# A minibinder against a gamma-glutamylcyclotransferase family protein

The target, a gamma-glutamylcyclotransferase family protein from Campylobacterota, or possibly one domain of it: MCYKLFVYGTLKKGLCNHFYLHEATFLGEAITLQAYPLIAPKRWYPYLIDKPGKGKRIRGELYALNLATLKQIDRLEEHPRYYKRKVIEILVNGKRQEAFTYFFASFIPYWEFTFLEEFPSKEE

The starting binder, 63 residues long: RPPRPREPPSRAAVAMIRLIRRLVKEHGMKDVTITVNPDGMVSVVIASEADADLLERRLQAAQ

Modelled complex:
Amino acid sequence: MCYKLFVYGTLKKGLCNHFYLHEATFLGEAITLQAYPLIAPKRWYPYLIDKPGKGKRIRGELYALNLATLKQIDRLEEHPRYYKRKVIEILVNGKRQEAFTYFFASFIPYWEFTFLEEFPSKEE
Amino acid sequence: RPPRPREPPSRAAVAMIRLIRRLVKEHGMKDVTITVNPDGMVSVVIASEADADLLERRLQAAQ
């Protein structure tokens, strides 16, 4: 019944979709164990690309949530057609955990864009 | 996803679409759909992982 979700984009605290996590429990700031390309072409929302070992390790937030919340987020992300939910490894306070996250489900020319460590990028 | 208005595709996006279509035809790829996301980003729904990998390699080489 309890699921763990790593969020790196608009679901993060203070961003426009964080409301979807209103019943979730914040477990801490997290970083991905593997590197992934994270891009945000118009800085509106980011794309996380399922190419482990490319890009940077991604900073984000870890939440515990129930199935009802997970289903709502699946609808937001149009899973599995637009974003695909998959299990990845993350570090929270130096400890490994597994969590779901959302990868962009289709081919995209991610190499043409700056690879970010976090969204929104501090380089603005 | 943000609730922002769609933007028209950039010149770079148009060029990318043309190149993708050429590569799809050249390699006989099947079941490929090119779309433009609300932010103007070109994305491709492609069933074959091998075709997706080939497309990526050829697009990167064309830079």

Every structure and every effect on binding described here came from computation, not experiment.

The site centred on the target's stretch from Phe104 to Phe113. The binder's second strand made a backbone hydrogen bond to target Phe107, while its second helix covered that ring and reached target Tyr110, Trp111 and Lys51. A neighbouring target loop presented Pro41, Lys42, Trp44, Tyr45 and Tyr47 to the binder's N-terminal loop and to the residues around the turn between its strands.

Each mutant was made from the best design so far, called the baseline, and was compared with it. Only mutations that improved on the baseline were carried forward.

## The N-terminal loop and the second helix

E7K reversed the charge of binder Glu7, which formed a salt bridge with target Lys42 and lay against Trp44. The mutation was predicted to make the binder bind far worse. No reliable bound arrangement emerged, plausibly because an attraction to Lys42 had become a repulsion.

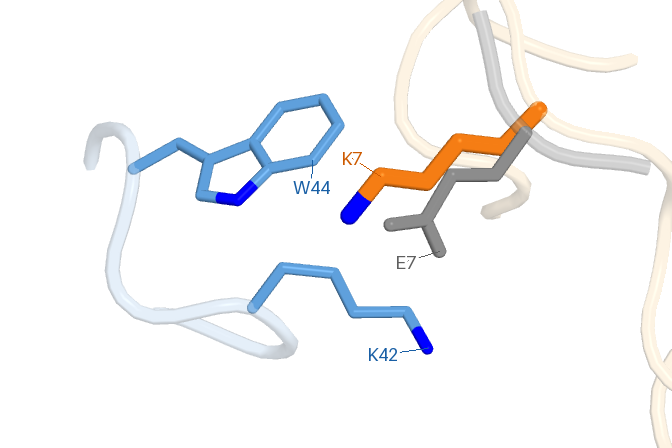
E7K laid onto the earlier design's pose, with the old side chain in gray, the new one in orange, and target Lys42 and Trp44 in blue. Only one of the repeated predictions is pictured each time, with dashes for its possible hydrogen bonds; the text counts only contacts that most of the models share.

L55Y put a phenol ring in place of binder Leu55, which rested on target Phe107 from the second helix. Computed against the baseline, the outcome was strongly negative for binding. The mutant could not be placed with confidence, and its larger, more polar side chain may not have fitted beside Phe107.

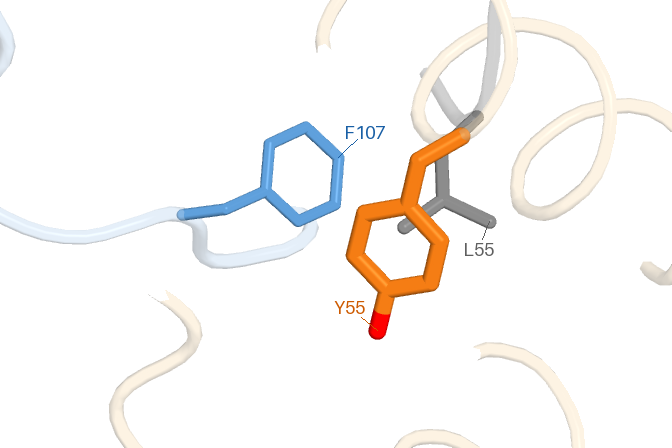
L55Y beside target Phe107.

## The strands near target Tyr47

M41V shortened binder Met41, a second-strand residue that touched target Pro41, Tyr47, Ile108, Pro109 and Phe113. Against the target, the M41V form was predicted to perform better, and it became the baseline. Val41 kept only the contacts with Pro41, Tyr47 and Ile108, so wider coverage did not explain the gain. Valine branches at its β-carbon and favors strands, and it may have held this segment more firmly than flexible methionine.

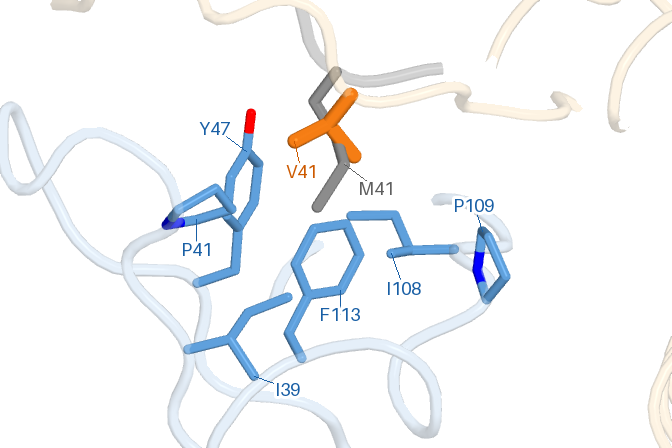
M41V among target Pro41, Tyr47, Ile108, Pro109 and Phe113.

N37P replaced Asn37 in the binder's first strand, a hydrogen-bond partner of target Tyr47. Predicted binding with N37P worsened sharply, and no convincing complex formed. Proline lacks a backbone amide hydrogen and restricts the chain's geometry, so it probably distorted the strand.

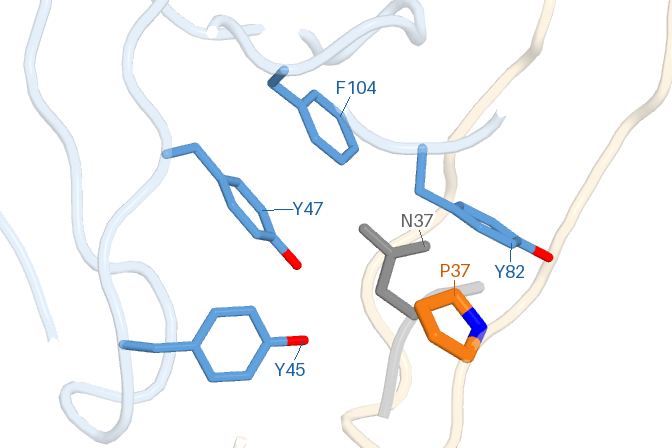
N37P with target Tyr45, Tyr47, Tyr82 and Phe104.

## The rings of target Phe107 and Trp44

L55F exchanged binder Leu55, still lying on target Phe107, for phenylalanine. The bottom line on L55F was poorer predicted binding. Phe55 remained on Phe107, and binder Gln63 gained a hydrogen bond to target Trp111, but that did not compensate. Together with the tyrosine mutant, this suggested a space better shaped for leucine than for a ring.

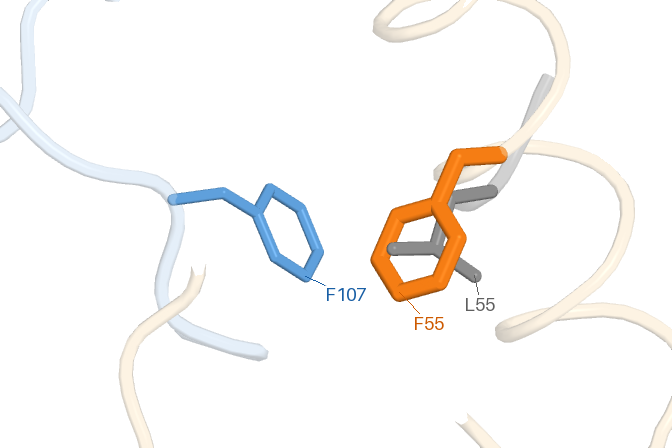
L55F beside target Phe107.

R4L removed the charge of Arg4, in the binder's N-terminal loop, which only grazed target Trp44 in this baseline. Computed affinity following R4L turned out about the same, and Arg4 stayed. Leu4 settled against target Trp44 and Tyr45, but extra packing from a presumably mobile loop seemed to be worth little.

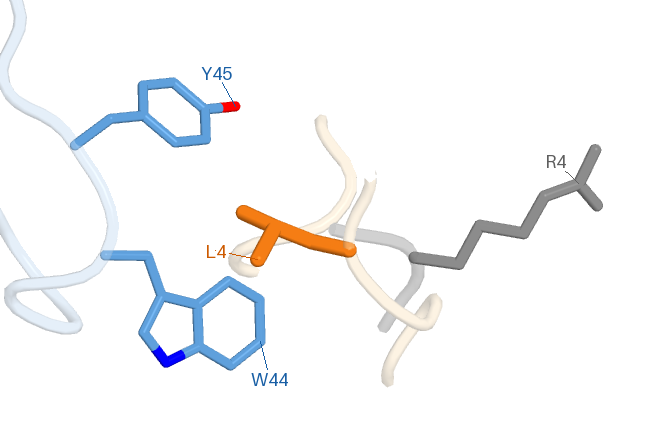
R4L with target Trp44 and Tyr45.

## The second strand and the adjoining helix face

S43P introduced proline at binder Ser43, which lay against target Phe104 from the second strand. The mutation made the binder's predicted binding far worse, leaving it without a dependable position on the target. The likely cause was backbone distortion next to binder Val44, the residue hydrogen-bonded to the main chain of target Phe107.

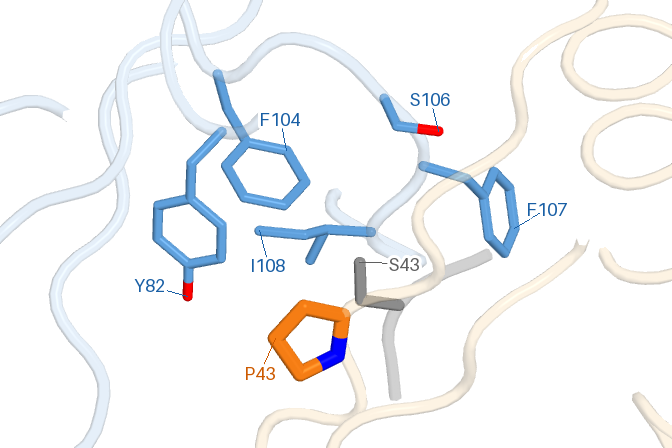
S43P with target Tyr82, Phe104, Ser106, Phe107 and Ile108.

I46A trimmed binder Ile46, farther along that strand and only in marginal contact with target Phe107. Relative to the baseline, the computed outcome was heavily negative for binding, with no well-defined complex. So faint a contact hardly explained the loss. Isoleucine may instead have supported the strand or the binder's own core.

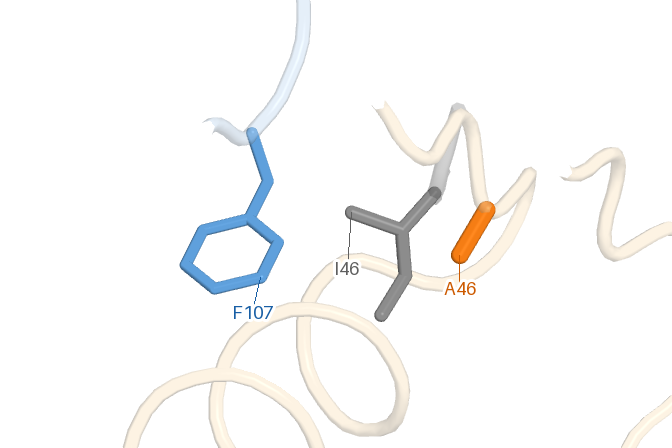
I46A near target Phe107.

V41L lengthened binder Val41, which sat against target Pro41, Tyr47 and Ile108. In the model, the V41L form performed worse than the baseline. Leu41 kept Tyr47 and Ile108 and reached Phe113, but gave up Pro41. Methionine and leucine had both reached Phe113 and both trailed valine, suggesting that a compact, β-branched shape mattered more than reach.

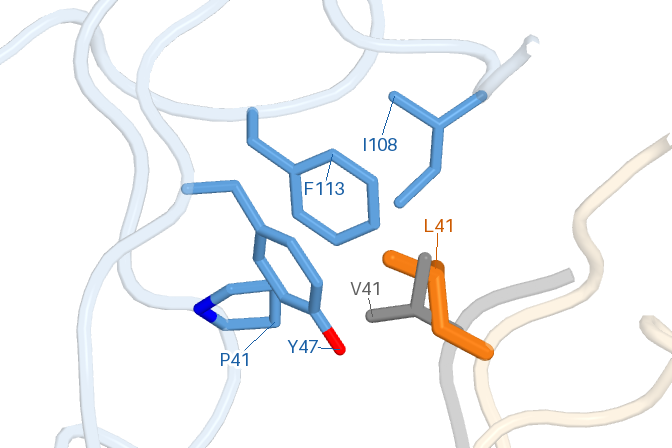
V41L among target Pro41, Tyr47, Ile108 and Phe113.

L59M substituted an unbranched chain for binder Leu59, which touched target Phe107 and Trp111 from the second helix. Modelled binding with L59M worsened greatly. Met59 met both rings, but binder Val41 lost its contact with target Tyr47. The different shape may have shifted the way the whole binder sat.

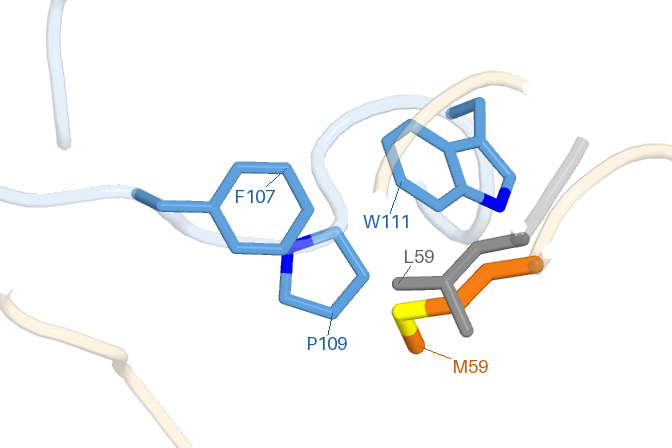
L59M with target Phe107, Pro109 and Trp111.

V44I added one carbon to binder Val44, which both leaned on target Phe107 and hydrogen-bonded to its backbone. The verdict on V44I was much poorer predicted binding, and no trustworthy placement was found. There was probably little spare room where the two backbones met, so even a conservative enlargement could have pushed them apart.

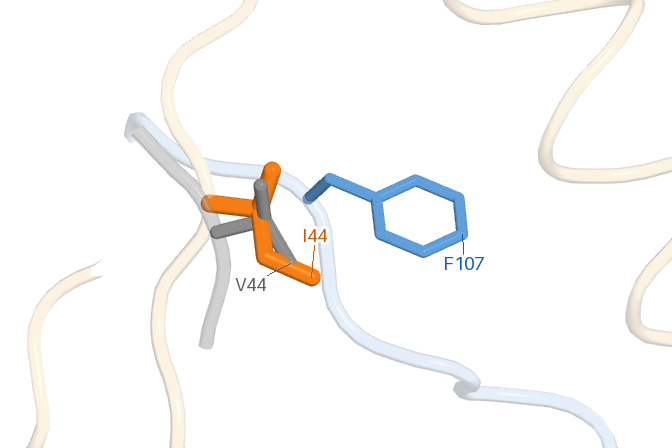
V44I beside target Phe107.

## The second helix near target Lys51 and Trp111

A52E placed an acid at binder Ala52, a second-helix residue that just brushed target Phe107. Predicted affinity following A52E turned out higher, and the mutation joined M41V in the baseline. Glu52 formed a salt bridge with target Lys51 and lay along Phe107. Glutamate apparently suited both neighbours, offering its methylene groups to the ring and its carboxylate to the lysine.

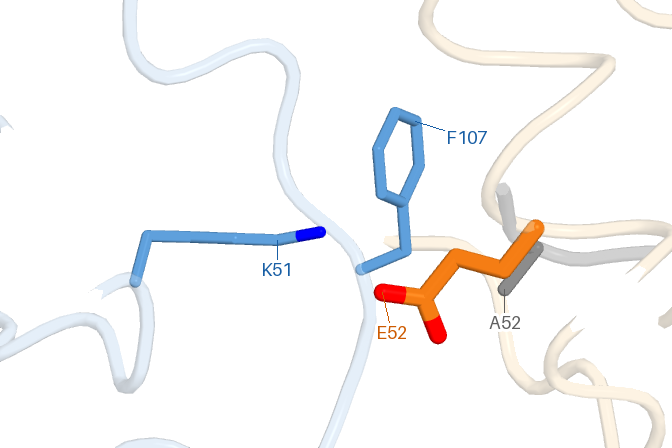
A52E with target Lys51 and Phe107.

Q60K gave a positive charge to binder Gln60, which rested on target Trp111 later in the same helix. The mutant was predicted to bind much as before and was not retained. Lys60 kept the Trp111 contact but approached the like charge of target Lys54, while binder Asp53 gained a salt bridge with target Lys51. These electrostatic changes may have roughly cancelled.

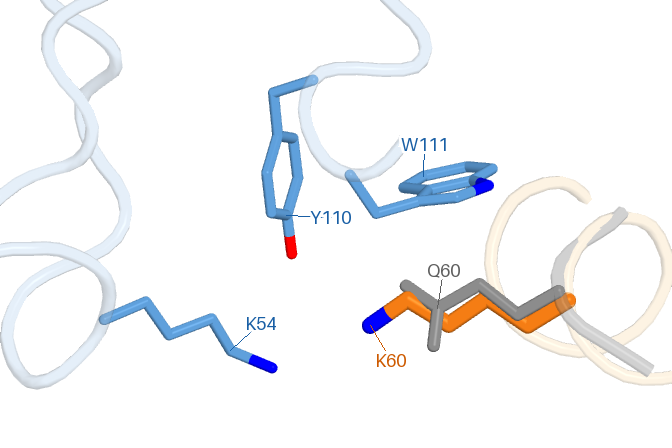
Q60K with target Lys54, Tyr110 and Trp111.

## Around target Phe104 and Phe107

S43A removed the hydroxyl from binder Ser43, the neighbour of target Phe104. Computed against the M41V/A52E baseline, the outcome was strongly negative for binding. Ala43 still touched Phe104, but binder Met16 parted from target Glu112, and binder Val41 from target Tyr47. The local contact did not explain the loss, which may have reflected a wider shift of the binder.

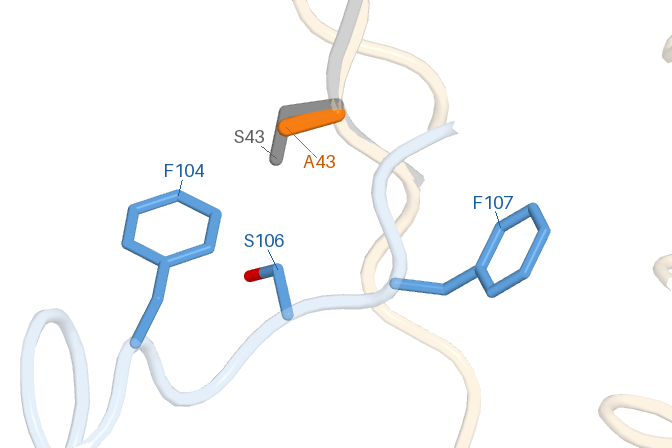
S43A with target Phe104, Ser106 and Phe107.

N37L replaced binder Asn37, hydrogen-bonded to target Tyr47, with a nonpolar residue of similar size. The N37L form was predicted to perform better than the baseline and was carried forward. Leu37 nestled against target Tyr47 and Phe104, and binder Asp53 gained a salt bridge with target Lys51. Covering the aromatic rings probably repaid the lost hydrogen bond, and leucine, unlike proline, could preserve a normal strand backbone.

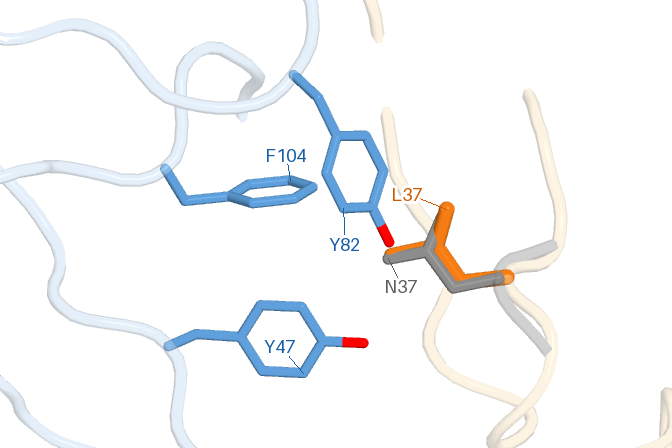
N37L among target Tyr47, Tyr82 and Phe104.

E52Y put a neutral ring in place of binder Glu52, which paired with target Lys51 and touched Phe107. Predicted binding with E52Y worsened by a wide margin. Tyr52 contacted both residues but could not form the salt bridge. New contacts from binder Ile46 to target Phe107 and from binder Glu56 to target Lys54 did not offset the loss. With alanine and tyrosine both inferior to glutamate, negative charge seemed to be the asset here.

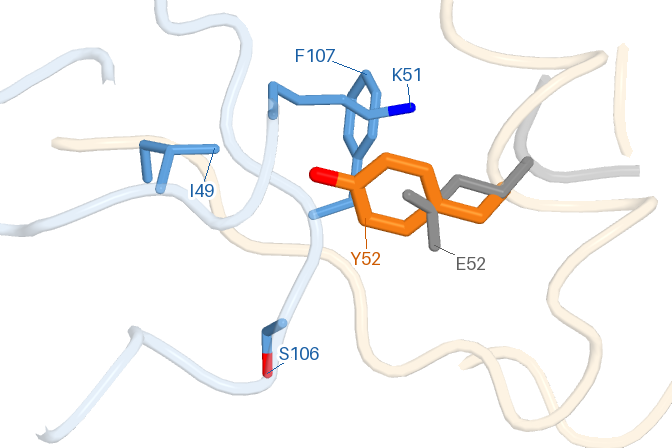
E52Y with target Ile49, Lys51, Ser106 and Phe107.

S43A was then made in the baseline containing Leu37, where binder Ser43 still lay against target Phe104. This time computed affinity turned out essentially unchanged, and serine was kept. Ala43 maintained the Phe104 contact, and binder Pro2 gained one with target Tyr45. Since the two baselines differed only by N37L, the leucine's packing may have steadied this region enough to make the hydroxyl dispensable.

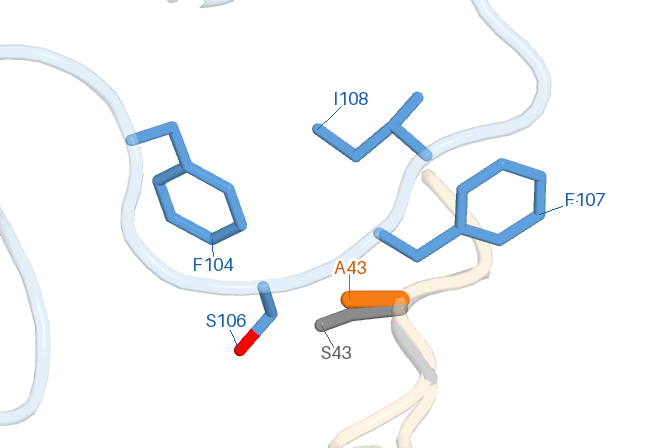
S43A with target Phe104, Ser106, Phe107 and Ile108.

## The edge at target Glu112

Q63M made the binder's C-terminal Gln63 nonpolar, at a position that scarcely reached target Trp111 and Glu112. The bottom line on Q63M was predicted binding largely unaffected, so glutamine remained. Met63 lay against Glu112, but a nonpolar chain probably had little to gain from a charged partner at the rim.

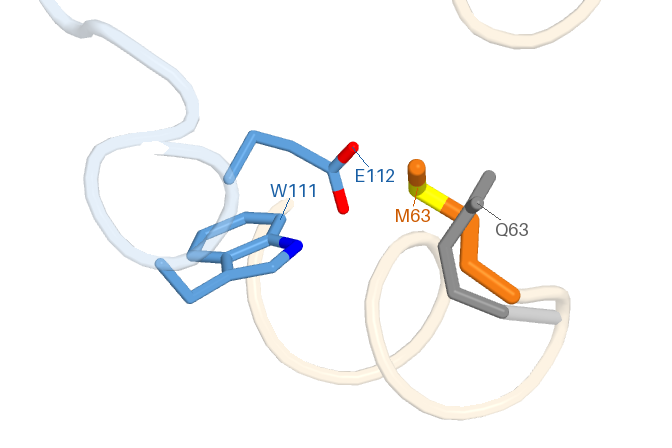
Q63M with target Trp111 and Glu112.

## The whole interface

The best design was M41V/A52E/N37L. Its interface was modelled with confidence, and it was predicted to bind far better than the starting binder.

Its sequence: RPPRPREPPSRAAVAMIRLIRRLVKEHGMKDVTITVLPDGVVSVVIASEADEDLLERRLQAAQ

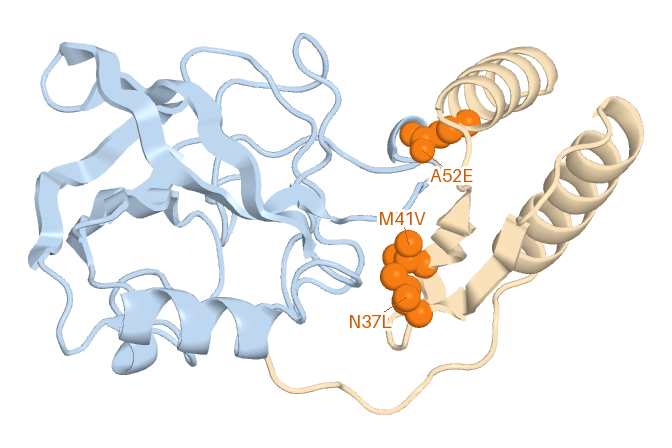
The final complex, with the target in pale blue, the binder in pale orange, and the side chains that differ from the start as orange spheres.

The predictions favored a close aliphatic fit around target Phe107, supplied by binder Val44, with its backbone hydrogen bond, and by Leu55 and Leu59. Near target Tyr47 they favored compact Val41 and nonpolar Leu37, the latter also covering target Phe104. They preferred acids opposite the target's lysines, with binder Glu7 facing Lys42 and Glu52 facing Lys51. Binder Asp39, Asp53 and Glu56 added polar contacts, although their importance was not tested.

The predictions disfavored proline at the binder's strand positions 37 and 43, aromatic rings at 52 and 55, a positive charge at 7, and truncation of Ile46. Even modest lengthening at 41, 44 or 59 was costly, and alanine at 43 was tolerated only alongside Leu37. The mutations tried at peripheral positions 4, 60 and 63 made little difference. Overall, the models favored intact strands, closely sized nonpolar side chains on the target's aromatic rings, and negative charge beside its lysines.